The target is a bacterial 2,3,4,5-tetrahydropyridine-2,6-dicarboxylate N-acetyltransferase.

Target sequence: MAHIIPLDNGVPKADDAAFLAPTATLSGDVIMAEDSSAFYGVSVRGDTATISVGERTNLQDNVVLHADEDYPCTVGNDVTVGHSAVVHGCTIGDRTLIGMSATIMNGAEIGKDCLVAAGALVLEGTKVPDGSLIAGAPAKVRRELTQEELDFLPQSAAHYVQTARRHAKAID

Starting nanobody, numbered sequentially rather than by an antibody scheme: QLQLVESGGGLVQAGGSLRLSCTASGSIFSMGWFRQGPGKEREFVAYIFFDIGIPYYADSVKGRFTISRDNAKNTLYLQMNSLKSEDTAVYYCAAYSTDDLDEEVWGKGTRVTVSS

This is the structural model for those sequences.
């Protein structure tokens, strides 16, 4: 069973998630939508502002979601958040892929259909247009995604819905 | 600079198999196979992001073609089974390096001819 921790500002709502790992922790004002998933070691800490995770979105191992006052964390639908990424007080558009170990800071607005390269450091308030590849530390928009990259993004999300269901059965 | 060296093209009868290889010099962000048939535009065949590691295939080849890789040799393979005459094309390997995400590097192509 994942660690679900009610706080004075809210109770995590994740009943419709496809999988929450036993080592995942959700605390406070957190919403995990239908077919979303949190893998092993994930921490979603909604103690300062609302954290919302859209439908079919996956949070890979050791992902950290947090927020600050006035900086809620909103992750859209069909998003893949790679292992050990930190998504902090920002907005992530639908179908975007966050590479492993990337850090997204307060007030950043990443559009839909984006690719954030592994290890990218997206500084506070950075605005990333839809369909962009962004990379580096500090991260900069490098180019538009190719059609192949755009087509892959929803496939990643769909794959992880199936993976989440396999893990849910295995732990059952 | 990323370099791609590809091989494995040739003449094969319909229903037969071939395996293409693409060896890369350096760290790969993504890599894929594309093809261009006679009088046609270049089209996507198969693709993989190394961060995620999940292959993605065009509908026309799904179930017949398989990507695999040999990490020790930094080589991507395309196993092509149940070949059809419409698979006749020049096959290209293309990749982005983790070190230069602005420039896609292309191989010179290898010809695959499927005779009926």
């Amino acid at each position: 069973m994942a660690h679900i921790i009610p706080l004075d500002n809210g109770v995590p709502k994740a009943d419709d998630a496809a999988f929450l790992a036993p080592t995942a922790t959700l605390s406070g004002d957190v919403i995990m939508a239908e077919d979303s998933s949190a893998f092993y070691g994930v921490s979603v800490r909604g103690d300062t502002a609302t954290i919302s995770v859209g439908e079919r979105t996956n949070l890979q191992d050791n992902v950290v979601l947090h927020a600050d006052e006035d900086y809620p964390c909103t992750v859209g639908n069909d998003v893949t958040v790679g292992h050990s990424a930190v998504v902090h007080g920002c907005t992530i558009g639908d179908r975007t892929l966050i590479g492993m170990s990337a850090t997204i800071m307060n007030g950043a607005e990443i559009g839909k259909d984006c690719l954030v390269a592994a290890g990218a450091l997206v500084l506070e308030g950075t605005k990333v247009p839809d369909g962009s590849l962004i990379a580096g530390a500090p991260a900069k928009v490098r180019r538009e995604l190719t059609q192949e990259e755009l087509d892959f993004l929803p496939q990643s999300a769909a794959h992880y819905v199936q993976t989440a269901r396999r893990h849910a059965k295995a732990i059952d | 600079q990323l370099q791609l060296v590809e091989s494995g093209g040739g003449l094969v009868q319909a229903g037969g198999s071939l395996r293409l290889s693409c060896t890369a010099s350096g760290s790969i962000f993504s890599m894929g196979w594309f093809r261009q048939g006679p009088g046609k535009e270049r089209e996507f065949v198969a693709y993989i992001f190394f961060d995620i590691g999940i292959p993605y295939y065009a509908d026309s080849v799904k179930g017949r073609f398989t990507i695999s890789r040999d990490n020790a040799k930094n080589t991507l393979y395309l196993q092509m089974n149940s070949l059809k005459s419409e698979d006749t094309a020049v096959y290209y390997c293309a990749a982005y390096s983790t070190d230069d995400l602005d420039e896609e590097v292309w191989g010179k192509g290898t010809r695959v001819t499927v005779s009926s």

All structures and binding effects described here are computed predictions; none has been measured.

The first mutant, Asp102Gln, neutralizes a binder aspartate that only grazes the target's Arg142 and Arg143. Introducing Asp102Gln greatly lowers predicted affinity. No reliable binding pose emerges, but the result suggests that a negative charge near these arginines matters even with little direct contact.

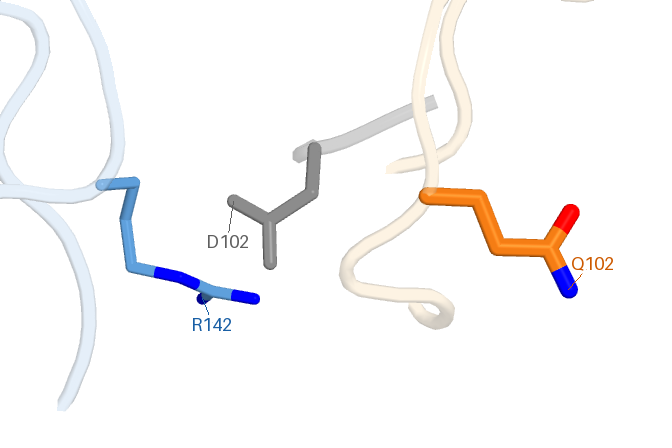
Asp102Gln is overlaid on the parent's pose near target Arg142, with the old side chain gray, the new one orange and the target blue. Throughout, dashed lines are the polar contacts of just the one model drawn; the text goes by what most predictions agree on, which may be fewer bonds.

Tyr56Arg + Leu101Arg changes two binder sites. Tyr56 rests against target Asp151 and Gln155, while Leu101 touches target Leu133 and makes a backbone hydrogen bond to Arg143. The resulting binder is predicted to be far looser than the parent sequence, the best design so far. It cannot be placed with confidence. Lost packing or added positive charge could be responsible, at either site.

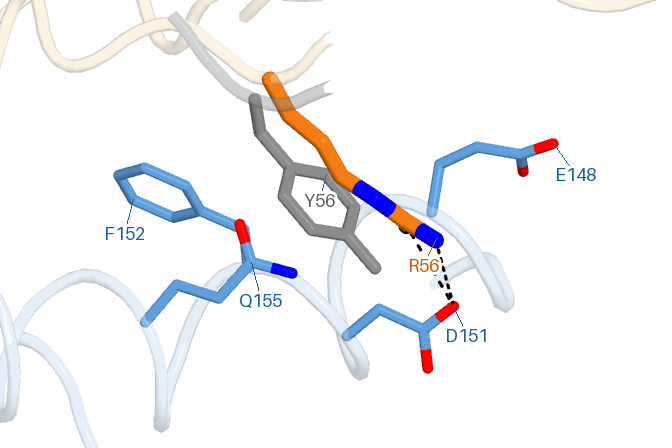
Tyr56Arg is shown with target Glu148, Asp151, Phe152 and Gln155.

Tyr96Leu replaces a binder ring that lies against the target's Arg143 and Thr146. Put simply, the mutation is expected to make the binder stick much less tightly. The complex becomes uncertain, perhaps because leucine cannot offer the arginine a broad aromatic face.

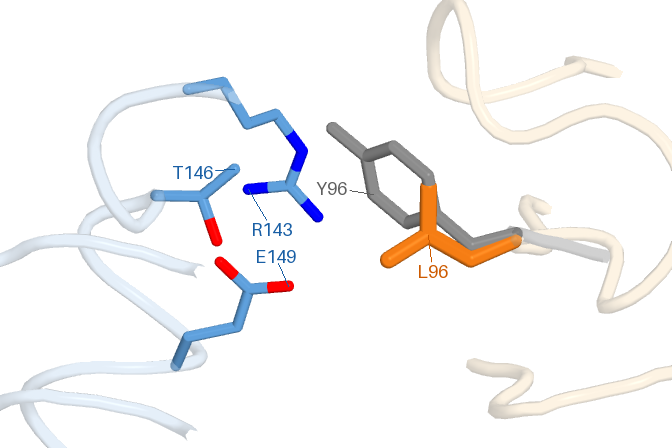
Tyr96Leu is overlaid on the parent's pose beside target Arg143, Thr146 and Glu149.

Tyr47Phe removes the hydroxyl from a binder ring that contacts target Glu148. If this mutation were made, binding would be expected to improve. The phenylalanine keeps that contact and adds target Glu149 and Phe152, so the less polar ring may settle more closely against this helix. Tyr47Phe joins the parent sequence.

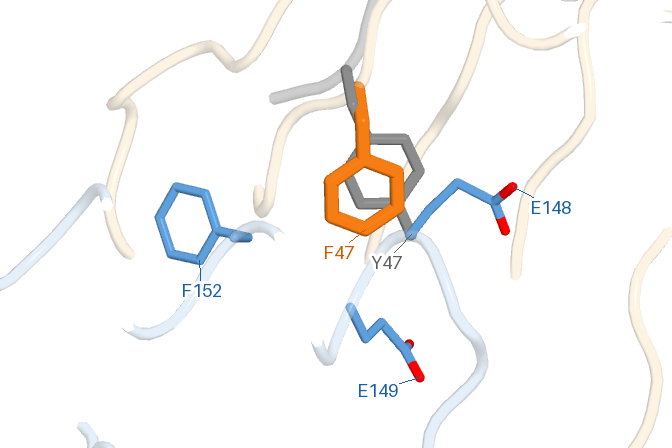
Tyr47Phe is shown with target Glu148, Glu149 and Phe152.

Phe47Asn puts a small amide in place of the ring now touching target Glu148, Glu149 and Phe152. In this variant, the binder's predicted hold is weaker. Asn47 makes no lasting contact, and binder Phe49 loses target Leu115. Asparagine is probably too short to reach the helix.

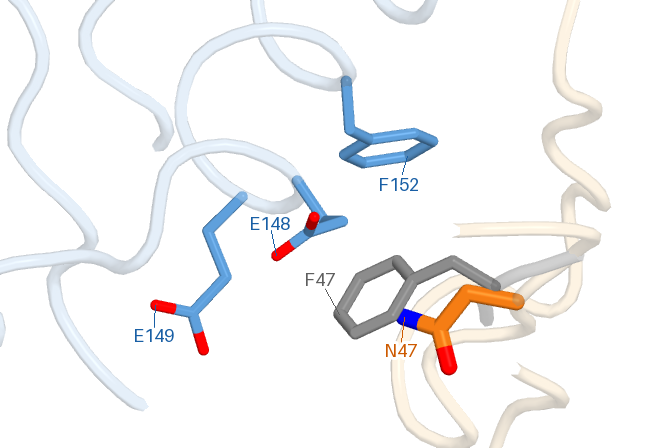
Phe47Asn appears beside target Glu148, Glu149 and Phe152.

Asp102Tyr removes a binder aspartate that, in the current parent sequence, forms a salt bridge with target Arg142. The Asp102Tyr form is predicted to grip the target far less tightly. It has no dependable pose, and as with glutamine, the missing negative charge is a likely cause.

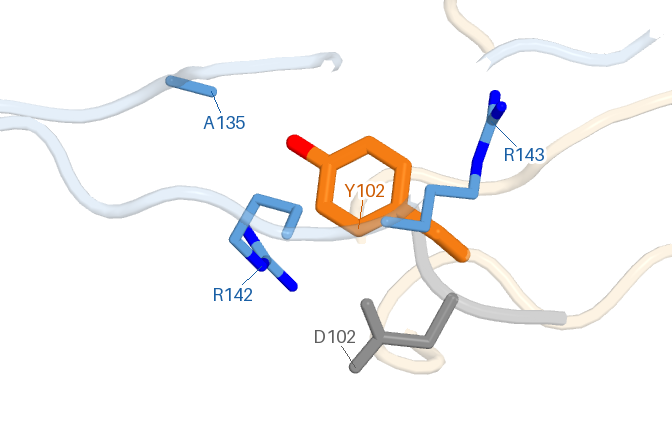
Asp102Tyr is overlaid on the parent's pose near target Ala135, Arg142 and Arg143.

Asp102Glu lengthens the same acidic partner of target Arg142 by one methylene group. Introducing Asp102Glu raises predicted affinity. The glutamate lies against Arg142, although no salt bridge is modelled. Retained charge may explain why it fares better than glutamine or tyrosine, but the contacts do not explain its advantage over aspartate. The mutation is carried forward.

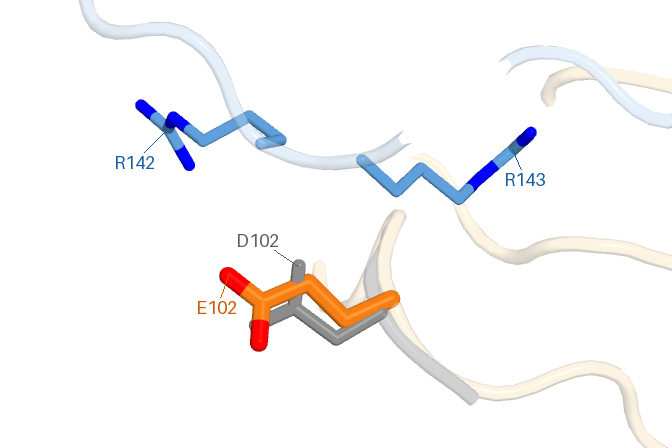
Asp102Glu is shown with target Arg142 and Arg143.

Phe49Arg places a charge where the binder's ring meets target Leu115, Glu149 and Phe152. The resulting binder is computed to be much looser than the parent sequence. No convincing complex forms. Despite the nearby glutamate, the target's leucine and phenylalanine probably make this site too hydrophobic for arginine.

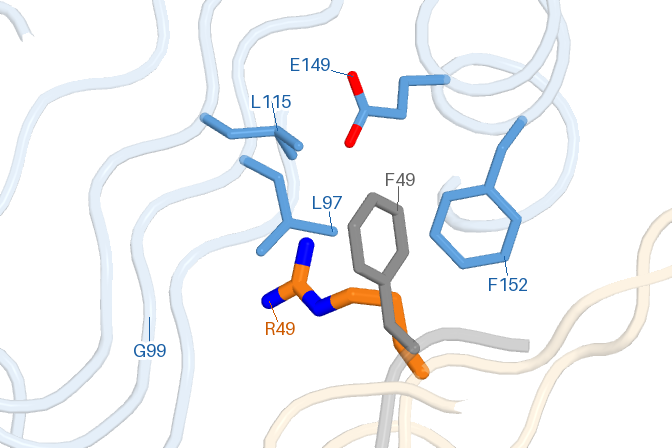
Phe49Arg is shown among target residues including Leu115, Glu149 and Phe152.

Ile52Phe enlarges a binder side chain that touches target Leu97 and Phe152. The mutation leaves the binder predicted to stick about as well as before. The new ring keeps Leu97 but loses Phe152, so extra hydrophobic bulk seems to bring no net benefit. The parent sequence retains Ile52.

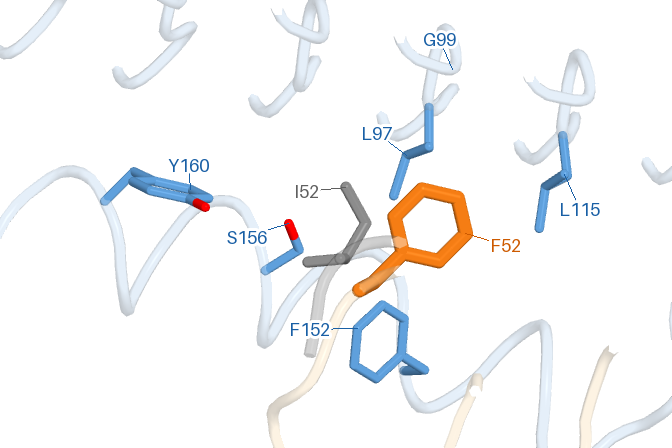
Ile52Phe is shown among target residues including Leu97, Phe152 and Tyr160.

Phe29Ile substitutes a branched side chain for the binder ring resting on target Leu115 and Leu133. If it were made, binding would be expected to suffer severely. The mutant cannot be reliably positioned. Hydrophobicity alone appears insufficient here, and spanning the two leucines may require the ring's reach.

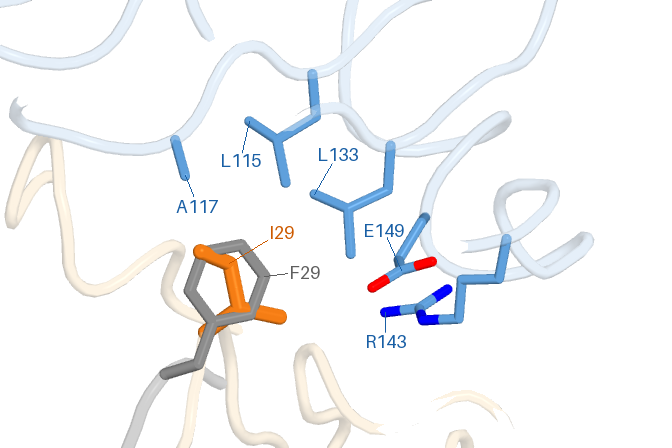
Phe29Ile appears with target residues including Leu115 and Leu133.

Phe49Asn + Tyr56Phe alters two binder rings, the first contacting target Leu115, Glu149 and Phe152, the second Asp151 and Gln155. In this variant, the modelled hold is far weaker. Asn49 only brushes Leu115, whereas Phe56 keeps both partners and adds Phe152. This points toward lost packing at position 49, although neither mutation is tested alone.

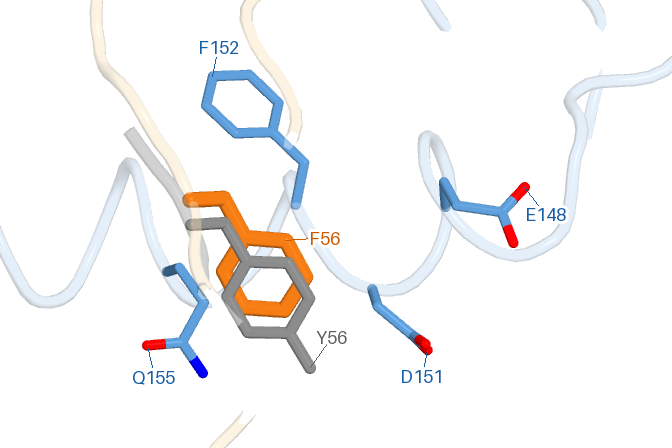
Tyr56Phe is shown with target Glu148, Asp151, Phe152 and Gln155.

Phe47Asn is next made in the parent sequence carrying Glu102, where the ring touches target Glu148 and Glu149. This form is predicted to grip less tightly. Asn47 again finds no steady partner, and a new contact between binder Tyr56 and target Phe152 apparently fails to compensate.

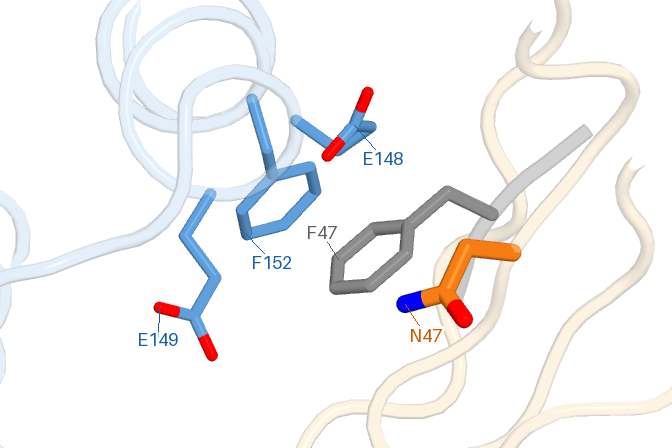
Phe47Asn is drawn with target Glu148, Glu149 and Phe152.

Phe49Met + Glu104Arg replaces the binder ring touching target Leu115, Glu149 and Phe152, and reverses the charge of a binder residue with no stable contact. Introducing the pair greatly raises predicted affinity. Met49 keeps Leu115 and Phe152, Arg104 forms a salt bridge with target Glu148, and binder Tyr56 gains target Phe152. Methionine plausibly preserves hydrophobic packing while arginine complements the acidic helix, but their contributions cannot be separated. Both enter the parent sequence.

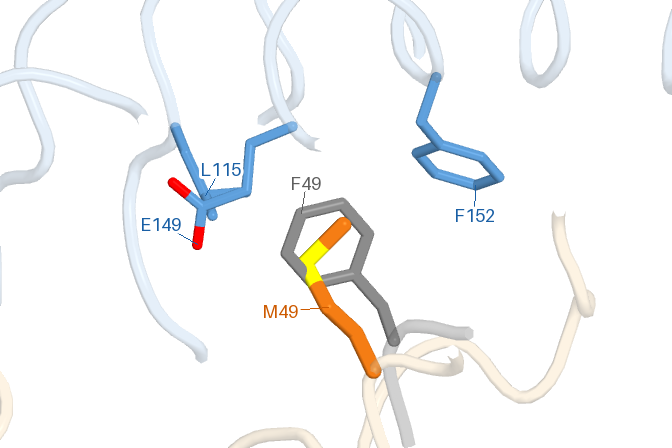
Phe49Met is shown with target Leu115, Glu149 and Phe152.

Tyr56Asn + Tyr96Asn shortens two binder tyrosines, the first touching target Asp151, Phe152 and Gln155, the second Arg143 and Thr146. The resulting binder is predicted to be far looser than the parent sequence. Asn56 hydrogen-bonds to Gln155, while Asn96 merely skims target Arg143, Thr146 and Glu149. Binder Phe47 loses target Phe152, and binder Leu101 loses target Leu133 and its bond to Arg143. New contacts, from binder Phe29 and Ser30 to target Glu149 and from binder Ser97 to target Arg143, seem unable to replace the lost packing.

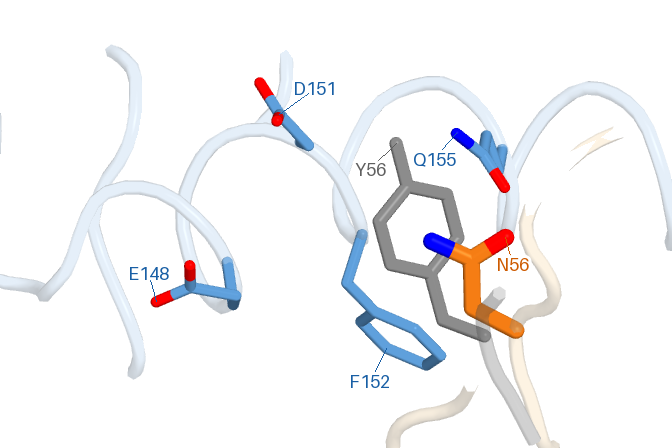
Tyr56Asn is shown with target Glu148, Asp151, Phe152 and Gln155.

Tyr96Glu puts an acid where the binder's ring meets target Arg143 and Thr146. Put simply, it is expected to make the binder stick much less tightly. Glu96 forms a salt bridge with Arg143 but also approaches target Glu149, and binder Phe47 loses target Phe152. Charge repulsion and the missing ring probably outweigh the new bridge.

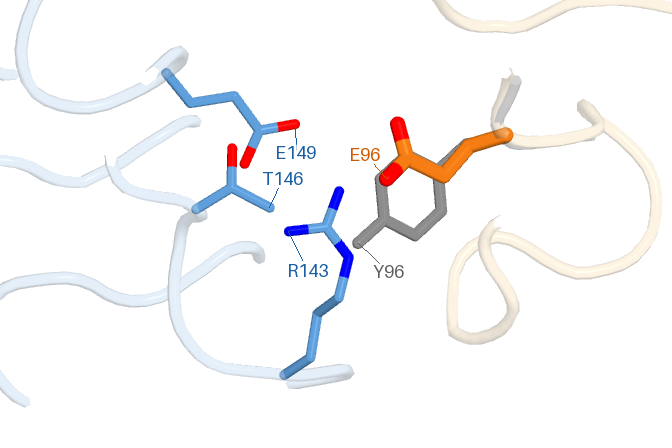
Tyr96Glu appears beside target Arg143, Thr146 and Glu149.

Met49His changes the binder residue lying against target Leu115 and Phe152. If this mutation were made, binding would be expected to weaken. His49 keeps only Leu115, although binder Arg104 gains a hydrogen bond to target Thr146. Like arginine and asparagine, histidine is probably too polar for this site.

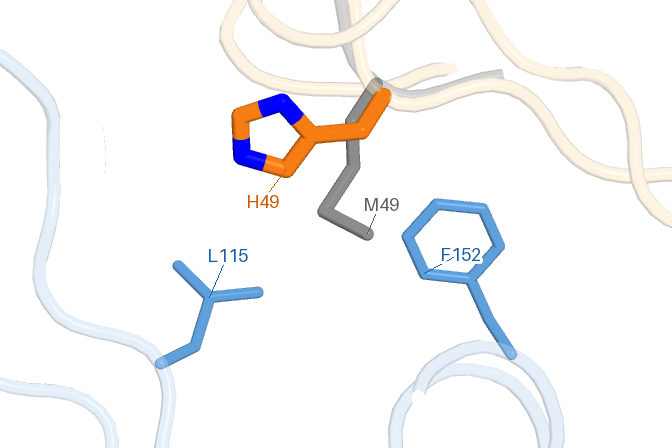
Met49His is shown with target Leu115 and Phe152.

The best design in the series carries Tyr47Phe + Phe49Met + Asp102Glu + Glu104Arg. It has a confidently modelled interface and is predicted to bind far better than the starting nanobody.

Final sequence: QLQLVESGGGLVQAGGSLRLSCTASGSIFSMGWFRQGPGKEREFVAFIMFDIGIPYYADSVKGRFTISRDNAKNTLYLQMNSLKSEDTAVYYCAAYSTDDLEERVWGKGTRVTVSS

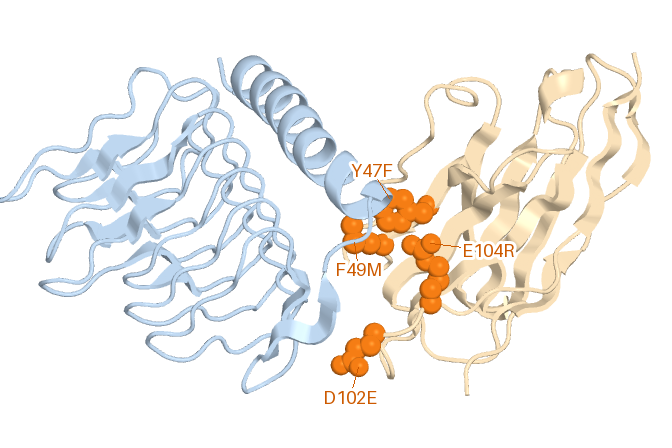
The final complex shows the target in pale blue and the binder in pale orange, with side chains that differ from the start as orange spheres.

The predictions favor a binder with a hydrophobic center and complementary charges around it. Binder Phe29 spans target Leu115 and Leu133, while binder Phe47, Met49, Ile52, Ile54 and Tyr56 gather around target Phe152. Position 47 does best with phenylalanine, position 49 suits a large nonpolar side chain, and position 52 accepts isoleucine or phenylalanine.

Near the target's Arg142 and Arg143, the favored binder has tyrosine at 96, leucine with its backbone hydrogen bond at 101, and an acid, preferably glutamate, at 102. Target Glu148 is met by binder Phe34 and Phe44 and by a salt bridge from Arg104. The evidence for positions 56, 101 and 104 comes only from paired mutations, and positions 34, 44 and 54 are never varied.

The predictions disfavor shrinking the rings at 29, 47 and 96, placing polar or charged residues at 49, and neutralizing 102. They also suggest that a new hydrogen bond or salt bridge is a poor trade for a well-packed aromatic ring on this target.